Side-chain recognition between an antibody Fv and a molybdopterin synthase sulfur carrier subunit

The starting design is an antibody Fv whose heavy chain (HC) and light chain (LC) sit side by side on the molybdopterin synthase sulfur carrier subunit of a Candidatus Acetothermia bacterium. Nothing here is measured in a laboratory: every structure and every outcome is a computed prediction. Residues are numbered sequentially along each chain, and those without an HC or LC label belong to the target.

Target sequence: MKVTVKIFFSFKEEVDGDNILIDLPAGAKVSDAFVNLSRRFPTLSKRLFAPSGEIHRHLSALVNGTNVTFRQGCNTGLKDGDTLTILPPVGGG

Starting design: VH: EVQLLESGGGLVQPGGSLRLSCAASGFTFDNYFMSWVRQAPGKGLEWVSTISPSAIFTYDAESVKGRFTISRDNSKNTLYLQMNSLRAEDTAVYYCAKDKGLPLGPRERDPDFPWGQGTLVTVSS VL: QSALTQPRSVSGSPGQSVTISCTGTRSDDEDDNGVSWYQQHPGKAPKVIIYDASKRPSGVPDRFSGSKSGNTASLTISGLQAEDEADYYCSAREYFTWLFGGGTKVTVL

A model of the two together, with the target as the first chain:
């Protein structure tokens, strides 16, 4: 399945603010998209994950405009054609 | 209460194969990474392999890469380790470990990190 | 092949404190730093006693404390008791992989 990813912060690769199309198996979750991105764009690893391997608490993730905190968090299911938006912390806290 | 029960260990010849299982209960299995860690007799702990909650991603220690395959069946709450091309240095107690969840949101943080009791694999001629 | 270094053994008398070092951890000071300590009694599975360098899981006595400075994590057992005699392992995460120390035997004299 195809998922469009929008990343609203800078990292070392040449993809900034652009749509990123990723391919994931059927049944993939938001967490799988994060892992896919960290493997594809190594400089994202430290922006997405803490050393423990947990996703940074200060990131926001939206699926089709809905923050995943109102769903199943990183276990929120993804579907073909979904848009995943990843935002940095807003307002310094 | 979280419980992890390993099985499938035993005596095997060098070059042989075994499949380990770990039955999990007391938590939402498909929310967590799961790992295998081993301990050779009289030695320390060594990480073997890790699998993501949906099983899409796996991570293997260099010492087992290409020989061991981690897998899971979320419908059965079971973790597996397929061990092929076994060597004497693979002799160890193999532990199943509940690993991290991926917390994003107010309800998913879980500091509980239980391990199973282990299953012994002996690789000997 | 582990990059984490622990002393082979430490000892103390009941009521004393012992400290175990774990060198080779990441130098950053993130709260979710992935540094853990495990206690293992003979014939038993390892049990997590410290995670993220300094946090205790529920049910672990507060005489166990952890800290981290630079590349070194430390486990301190204060008020040493006979049941604290065990092997202790540190671990560090490299995101989705694990590194373990060689283990430290704590002896209660």
């Amino acid at each position: 399945m195809k998922v469009t990813v929008k990343i609203f912060f800078s990292f070392k690769e040449e993809v900034d603010g652009d749509n990123i199309l990723i391919d994931l198996p059927a049944g993939a979750k938001v967490s799988d998209a994060f892992v896919n991105l960290s493997r594809r764009f190594p400089t994202l690893s430290k922006r997405l994950f803490a050393p423990s391997g947990e996703i940074h608490r200060h990131l926001s993730a939206l699926v089709n405009g809905t923050n995943v905190t109102f769903r199943q968090g990183c276990n929120t299911g993804l579907k073909d054609g979904d848009t995943l938006t990843i935002l940095p912390p807003v307002g310094g806290g | 209460e979280v419980q992890l029960l390993e099985s499938g260990g035993g005596l095997v010849q060098p070059g042989g194969s075994l499949r380990l299982s770990c039955a999990a209960s007391g938590f939402t299995f498909d929310n967590y990474f799961m790992s295998w860690v081993r301990q050779a007799p009289g030695k320390g702990l060594e990480w073997v392999s890790t699998i993501s909650p949906s099983a899409i991603f796996t991570y293997d220690a260099e010492s087992v890469k290409g020989r061991f395959t981690i897998s899971r069946d979320n419908s059965k709450n079971t973790l597996y380790l397929q061990m092929n091309s076994l060597r004497a240095e693979d002799t160890a107690v193999y532990y199943c470990a509940k690993d991290k969840g991926l917390p994003l949101g107010p309800r998913e943080r879980d500091p509980d990190f239980p391990w199973g009791q282990g299953t012994l694999v002996t690789v000997s001629s | 092949q582990s990059a984490l270094t622990q002393p082979r053994s430490v000892s103390g008398s009941p009521g004393q404190s012992v400290t175990i070092s774990c060198t080779g951890t990441r130098s950053d000071d993130e709260d979710d730093n992935g540094v853990s300590w495990y206690q293992q009694h003979p014939g038993k599975a390892p049990k997590v006693i410290i995670y993220d360098a300094s946090k205790r899981p529920s049910g672990v006595p507060d005489r166990f404390s952890g800290s981290k400075s630079g590349n070194t994590a430390s486990l301190t057992i204060s008020g040493l008791q006979a049941e604290d005699e065990a092997d202790y392992y540190c671990s560090a995460r490299e995101y989705f992989t694990w590194l373990f120390g060689g283990g430290t035997k704590v002896t209660v004299l």

CDR-H2 lies along a target helix, with HC S54 hydrogen-bonded to D32 and HC F57 resting on D32, V35, N36 and R39. CDR-H1 meets K29 and N75. From CDR-H3, HC L102 and HC L104 reach a largely nonpolar patch around I55, L59 and C74. The light chain holds the target loop from F49 to G53, using LC Y95 and LC F96 among other residues. Each variant is made from the running best and compared with it.

If the binder takes on HC F57→Y, HC P103→H and HC R109→Y, its predicted engagement with the target is greatly enhanced. HC Y57 keeps the ring against V35, N36 and R39, gives up D32, and adds a hydrogen bond to N36, as suits a partly polar helix face. HC H103 only grazes the target where proline lay on E54, and HC 109 makes no lasting contact in either form. Nearby, HC L102 gains C74 and HC L104 gains F34. No single replacement can be credited, and all three pass into the running best.

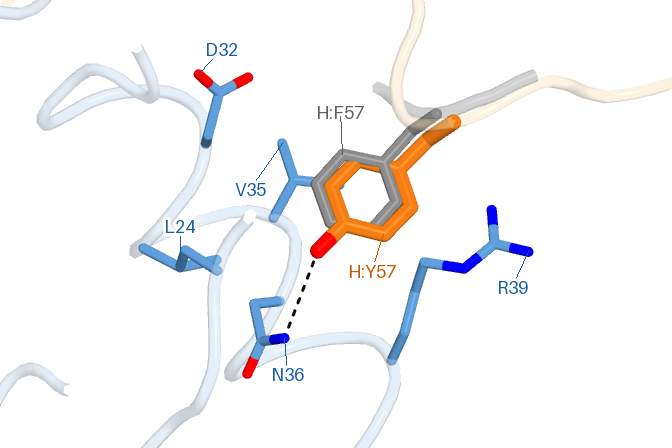
HC F57→Y beside D32, V35, N36 and R39, with the old side chain gray, the new one orange and target residues blue. Dashes in these pictures mark polar contacts in a single prediction; a bond that most other predictions lack is treated as absent in the text.

The combination of HC S54→K, LC R26→M and LC N33→I pushes predicted binding sharply downward. Before, HC S54 bonds to D32, LC R26 rests on P51 and LC N33 brushes S52; afterward, the binder has no reliable placement. A long lysine may fit poorly where serine makes a short hydrogen bond, especially near the positive K29, but the three effects cannot be separated.

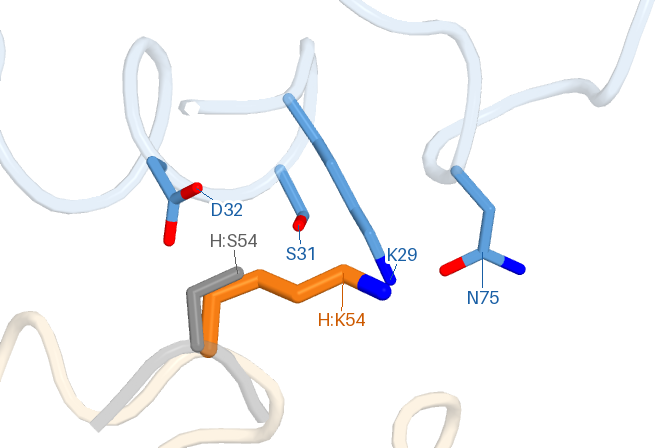
HC S54→K near K29, S31, D32 and N75, with the variant superimposed on the earlier pose.

The HC S54→T change, made alone, seems to hurt in the prediction. The binder adopts a different pose, in which HC T54 touches and hydrogen-bonds to E54 instead of D32. Threonine retains the hydroxyl but adds a methyl branch, so the original site may have little room for anything larger than serine.

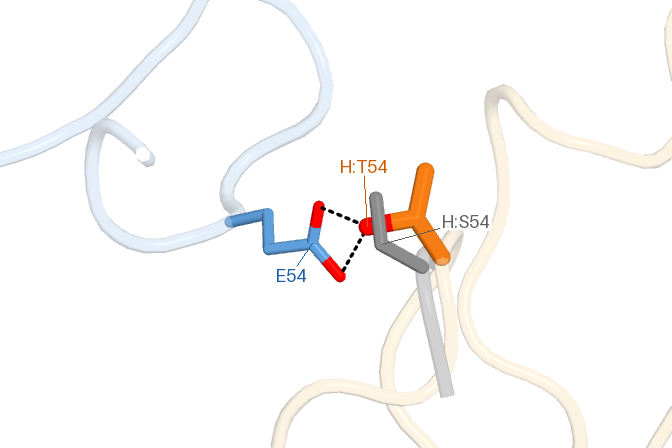
HC S54→T with target E54, the earlier binder superimposed on the variant's pose.

With LC N33→W, engagement will likely be preserved. Asparagine and tryptophan both merely skim S52. The large ring finds no new surface to cover, which suggests a tolerant position at the rim. The running best is unchanged.

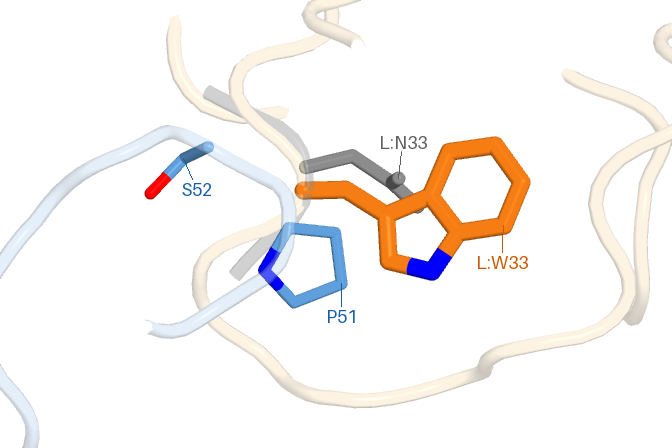
LC N33→W near P51 and S52.

LC R93→K moves predicted binding essentially nowhere. Lysine lies against S52 as arginine does, and LC D32 gains a hydrogen bond to that serine. Either long, positive side chain appears adequate, and arginine stays.

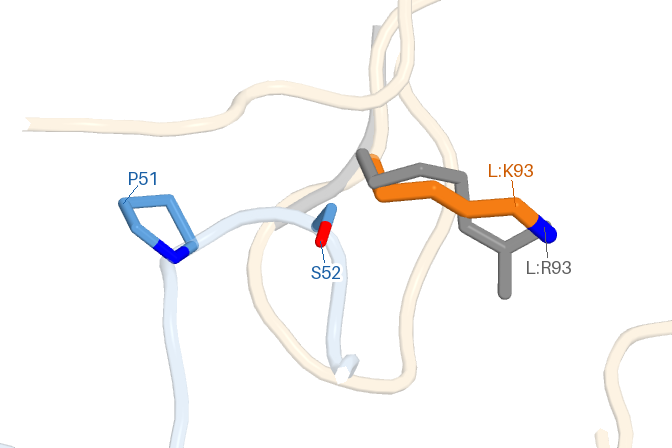
LC R93→K beside P51 and S52.

The HC L102→V change is predicted to hurt badly. Leucine spans S31, F49, I55 and C74, whereas valine reaches only S31 and C74. The HC D30 backbone bond to K29 also goes, along with the contacts of HC N31 with N75 and HC L104 with F34, although LC D31 gains a salt bridge to R57. Valine is one carbon shorter and branches next to the backbone, so it probably leaves this nonpolar site underfilled and loosens its neighbors.

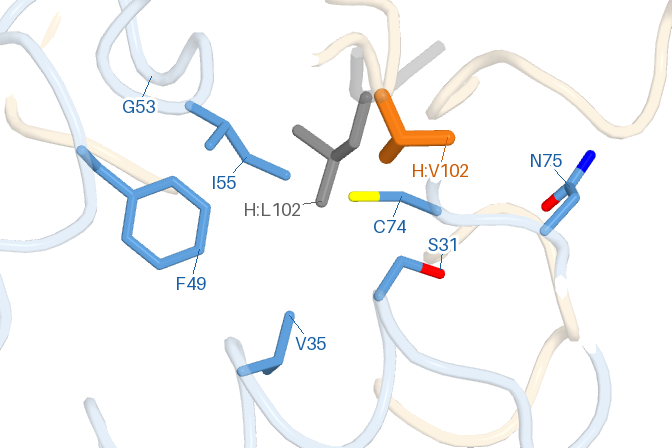
HC L102→V among S31, V35, F49, G53, I55, C74 and N75.

If the binder carries HC F33→G, its engagement will likely be impaired. The phenylalanine only grazes V35, and glycine makes no lasting contact. The larger effects are indirect: HC L102 loses F49 and I55, and HC K100 leaves G53. A new salt bridge from HC K100 to E54 and a contact between HC Y57 and D32 do not compensate. The ring may act as a brace for CDR-H3.

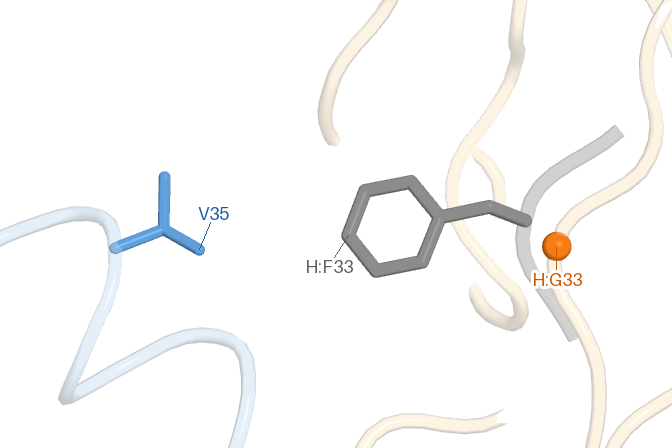
HC F33→G near V35.

Together, HC F33→W, HC R107→T and LC F96→M drive predicted binding far downward, leaving no dependable pose. Originally HC F33 and HC R107 lightly touch V35 and E54, respectively, while LC F96 sits on F49 and G53. Crowding by tryptophan, loss of a positive charge near E54 and loss of an aromatic ring are all possible causes.

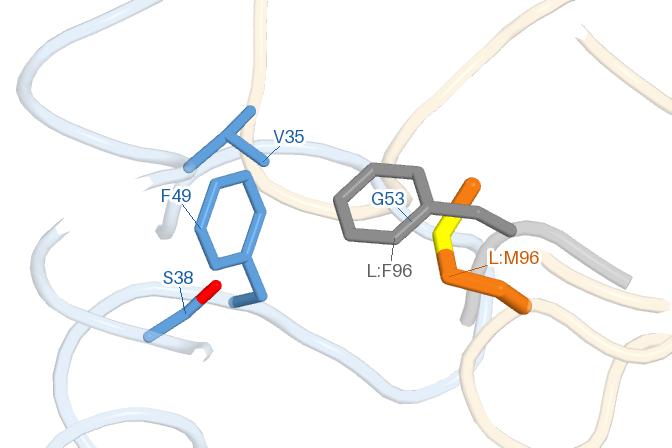
LC F96→M near V35, S38, F49 and G53, with the variant superimposed on the earlier pose.

The LC Y95→P change seems to do severe harm in the model. Tyrosine covers F49, A50 and P51 and forms a backbone-to-backbone hydrogen bond with P51. Proline only brushes S45 and G53. It has neither a broad ring face nor a backbone NH, so it probably undoes both kinds of grip at once. The heavy chain also loses its backbone bond to K29 and its contact with F34, while new contacts with D32 and V35 fail to make up the deficit.

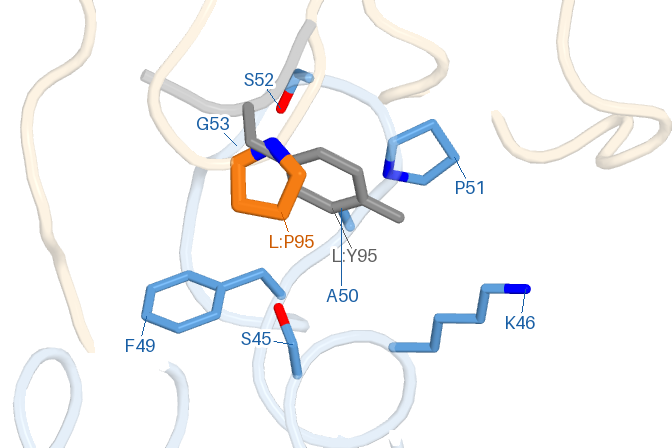
LC Y95→P beside S45, K46 and the loop from F49 to G53.

Should the binder take on HC Y59→R, its engagement is expected to be greatly impaired. Tyrosine only just reaches V35 and R39, yet with arginine no convincing complex forms. Such light contacts do not explain the size of the effect. Repulsion from R39 is one possibility, and loss of structural support from the ring is another.

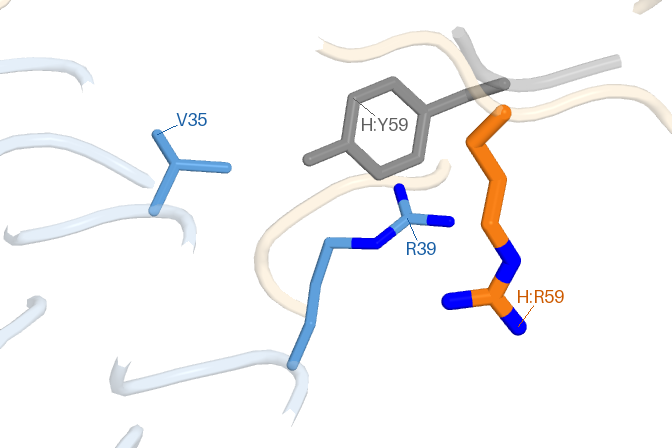
HC Y59→R near V35 and R39.

The set of HC L104→S, LC D32→Y and LC Y95→K sends predicted binding steeply downward, and the pose becomes uncertain. HC L104 had lain against F34, I55, L59 and C74, a surface ill suited to a small polar serine. LC D32 had touched A50 and bonded to S52, and LC Y95 had covered F49 to P51. With both main patches disturbed, the blame cannot be apportioned.

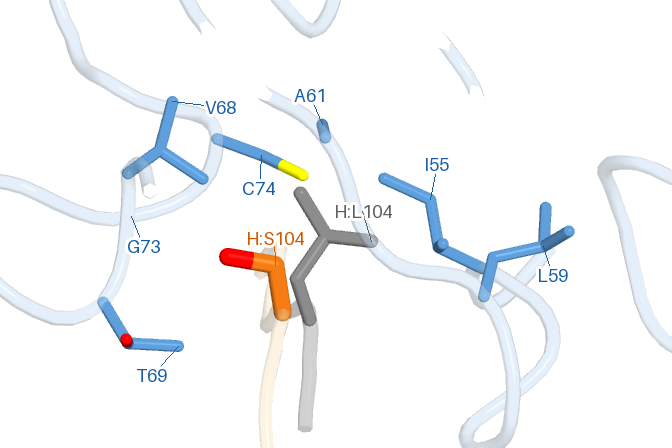
HC L104→S near I55, L59, A61, V68 and C74.

The joint change of HC Y57→Q, HC L104→I and LC F96→L is also predicted to hurt greatly, again without a trustworthy pose. It removes the rings that rest on the helix and on F49, and shifts the branch point of the side chain facing I55, L59 and C74. Retaining nonpolar character at two positions is not enough here, though no one replacement is isolated.

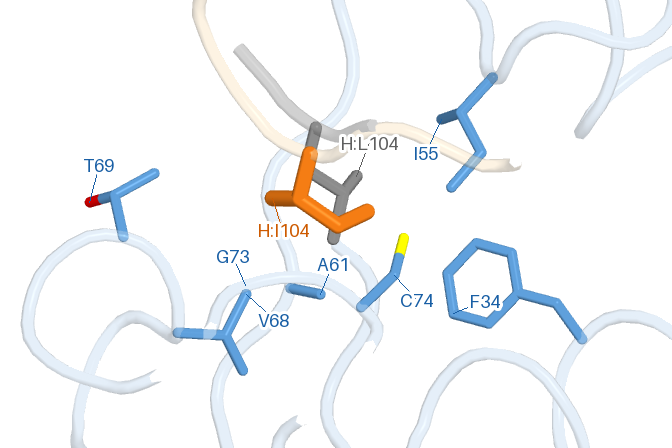
HC L104→I near F34, I55, A61, V68 and C74.

If the binder acquires HC P53→D, its engagement will likely be enhanced. Proline makes no lasting contact, whereas aspartate forms a salt bridge with K29 and a hydrogen bond to S31. These gains appear to outweigh the like charge of nearby D32, the loss of a salt bridge from HC D30 to K29, and the parting of HC L104 from F34. A short acid can serve both polar partners from one position. This variant becomes the running best.

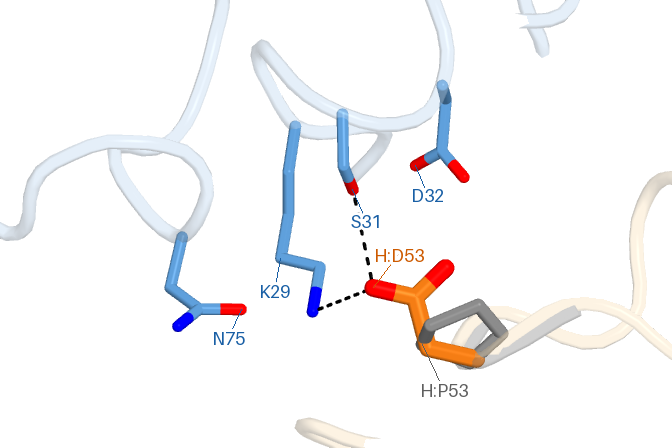
HC P53→D beside K29, S31, D32 and N75.

LC G34→D leaves predicted binding about level. Aspartate settles against S52, which glycine barely reaches, and LC D32 gains a hydrogen bond to the S52 backbone. Extra polar contact at this rim may only replace interactions with water. Glycine is retained.

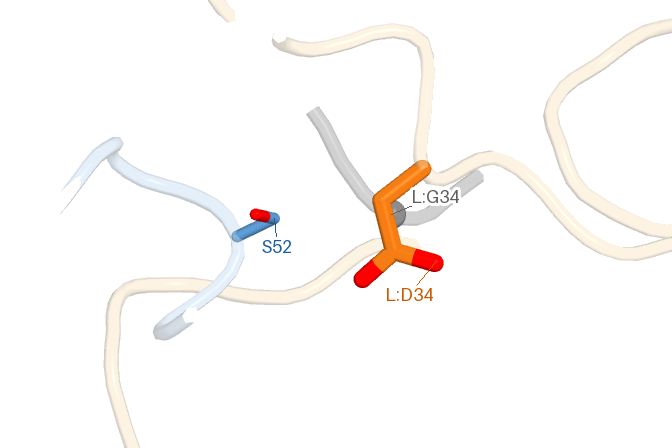
LC G34→D beside S52.

The LC F96→L change, now on its own, seems to hurt in the prediction. Leucine keeps the contact with G53 but loses F49, while HC I56 picks up A28. The reach and flat face of phenylalanine probably matter for meeting the target's aromatic ring, so the replacement is dropped.

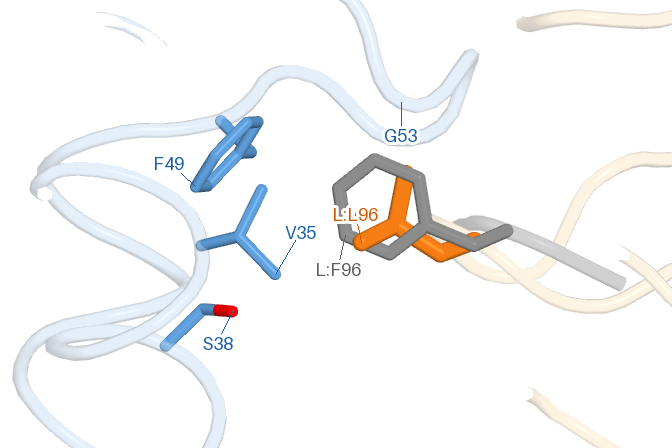
LC F96→L near V35, S38, F49 and G53.

With LC E94→D, engagement is expected to be preserved. Both acids only skim P51, so shortening the side chain apparently gives up little. The running best keeps glutamate.

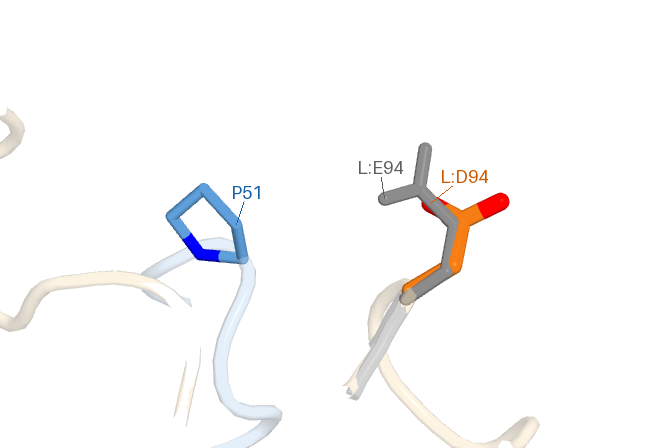
LC E94→D near P51.

Taken together, HC D30→F, HC Y57→A and LC D29→L push predicted binding neither up nor down. HC A57 retains only R39, losing V35, N36 and the hydrogen bond. Meanwhile HC F30 keeps the backbone bond to K29 and also leans on that residue, HC I56 takes up V35, and HC K100 bonds to the S52 backbone. LC 29 stays clear of the target, and LC R26 leaves P51. Gains may offset losses, or the tyrosine may matter less than its contacts suggest. None of these replacements is kept.

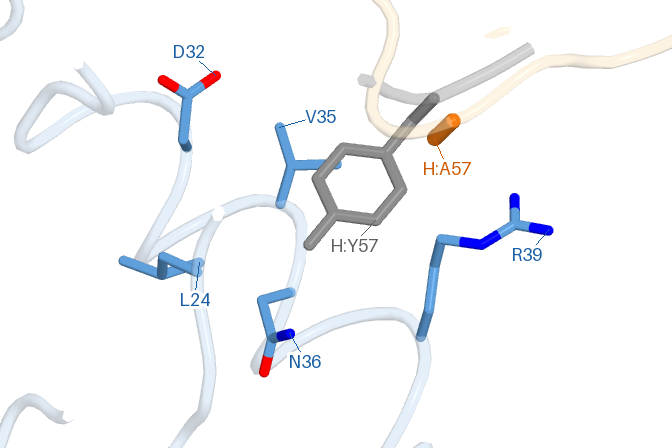
HC Y57→A beside D32, V35, N36 and R39.

The overall best design carries HC P53→D, HC F57→Y, HC P103→H and HC R109→Y. Its interface is modelled with confidence, and it is predicted to engage the target far better than the starting design.

Final design: VH: EVQLLESGGGLVQPGGSLRLSCAASGFTFDNYFMSWVRQAPGKGLEWVSTISDSAIYTYDAESVKGRFTISRDNSKNTLYLQMNSLRAEDTAVYYCAKDKGLHLGPREYDPDFPWGQGTLVTVSS VL: QSALTQPRSVSGSPGQSVTISCTGTRSDDEDDNGVSWYQQHPGKAPKVIIYDASKRPSGVPDRFSGSKSGNTASLTISGLQAEDEADYYCSAREYFTWLFGGGTKVTVL

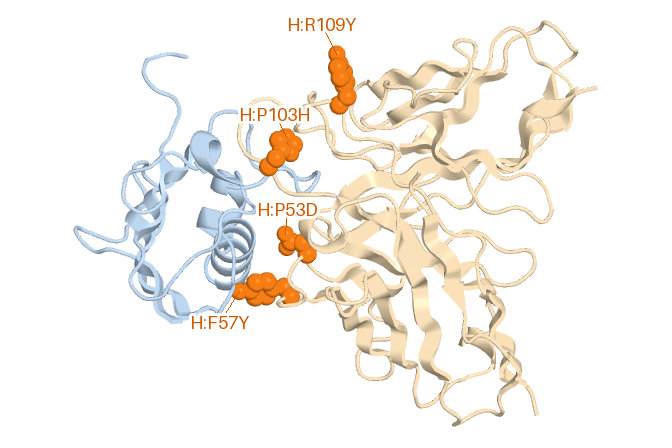
The final complex, with the target pale blue, the binder pale orange and side chains that differ from the start shown as orange spheres.

The predictions favor a binder that closes on F49 from both chains: leucine at HC 102, reaching also to I55 and C74, phenylalanine at LC 96, and tyrosine at LC 95 with its backbone bond to P51. Each single replacement that costs one of these residues its F49 contact fares worse. Leucine at HC 104 suits the adjoining nonpolar surface, though it is never tested alone.

Around the helix, the predictions favor aspartate at HC 53 for K29 and S31, a small serine at HC 54 for D32, and the existing rings at HC 33 and HC 59, despite their light contacts. Tyrosine fits HC 57 but is dispensable in at least one combination. LC 33, 34, 93 and 94 tolerate the replacements tried without gaining from them. The changes to avoid are shortening HC L102, removing the rings at HC 33, LC 95 or LC 96, enlarging HC S54, and placing arginine at HC 59 beside the target's R39.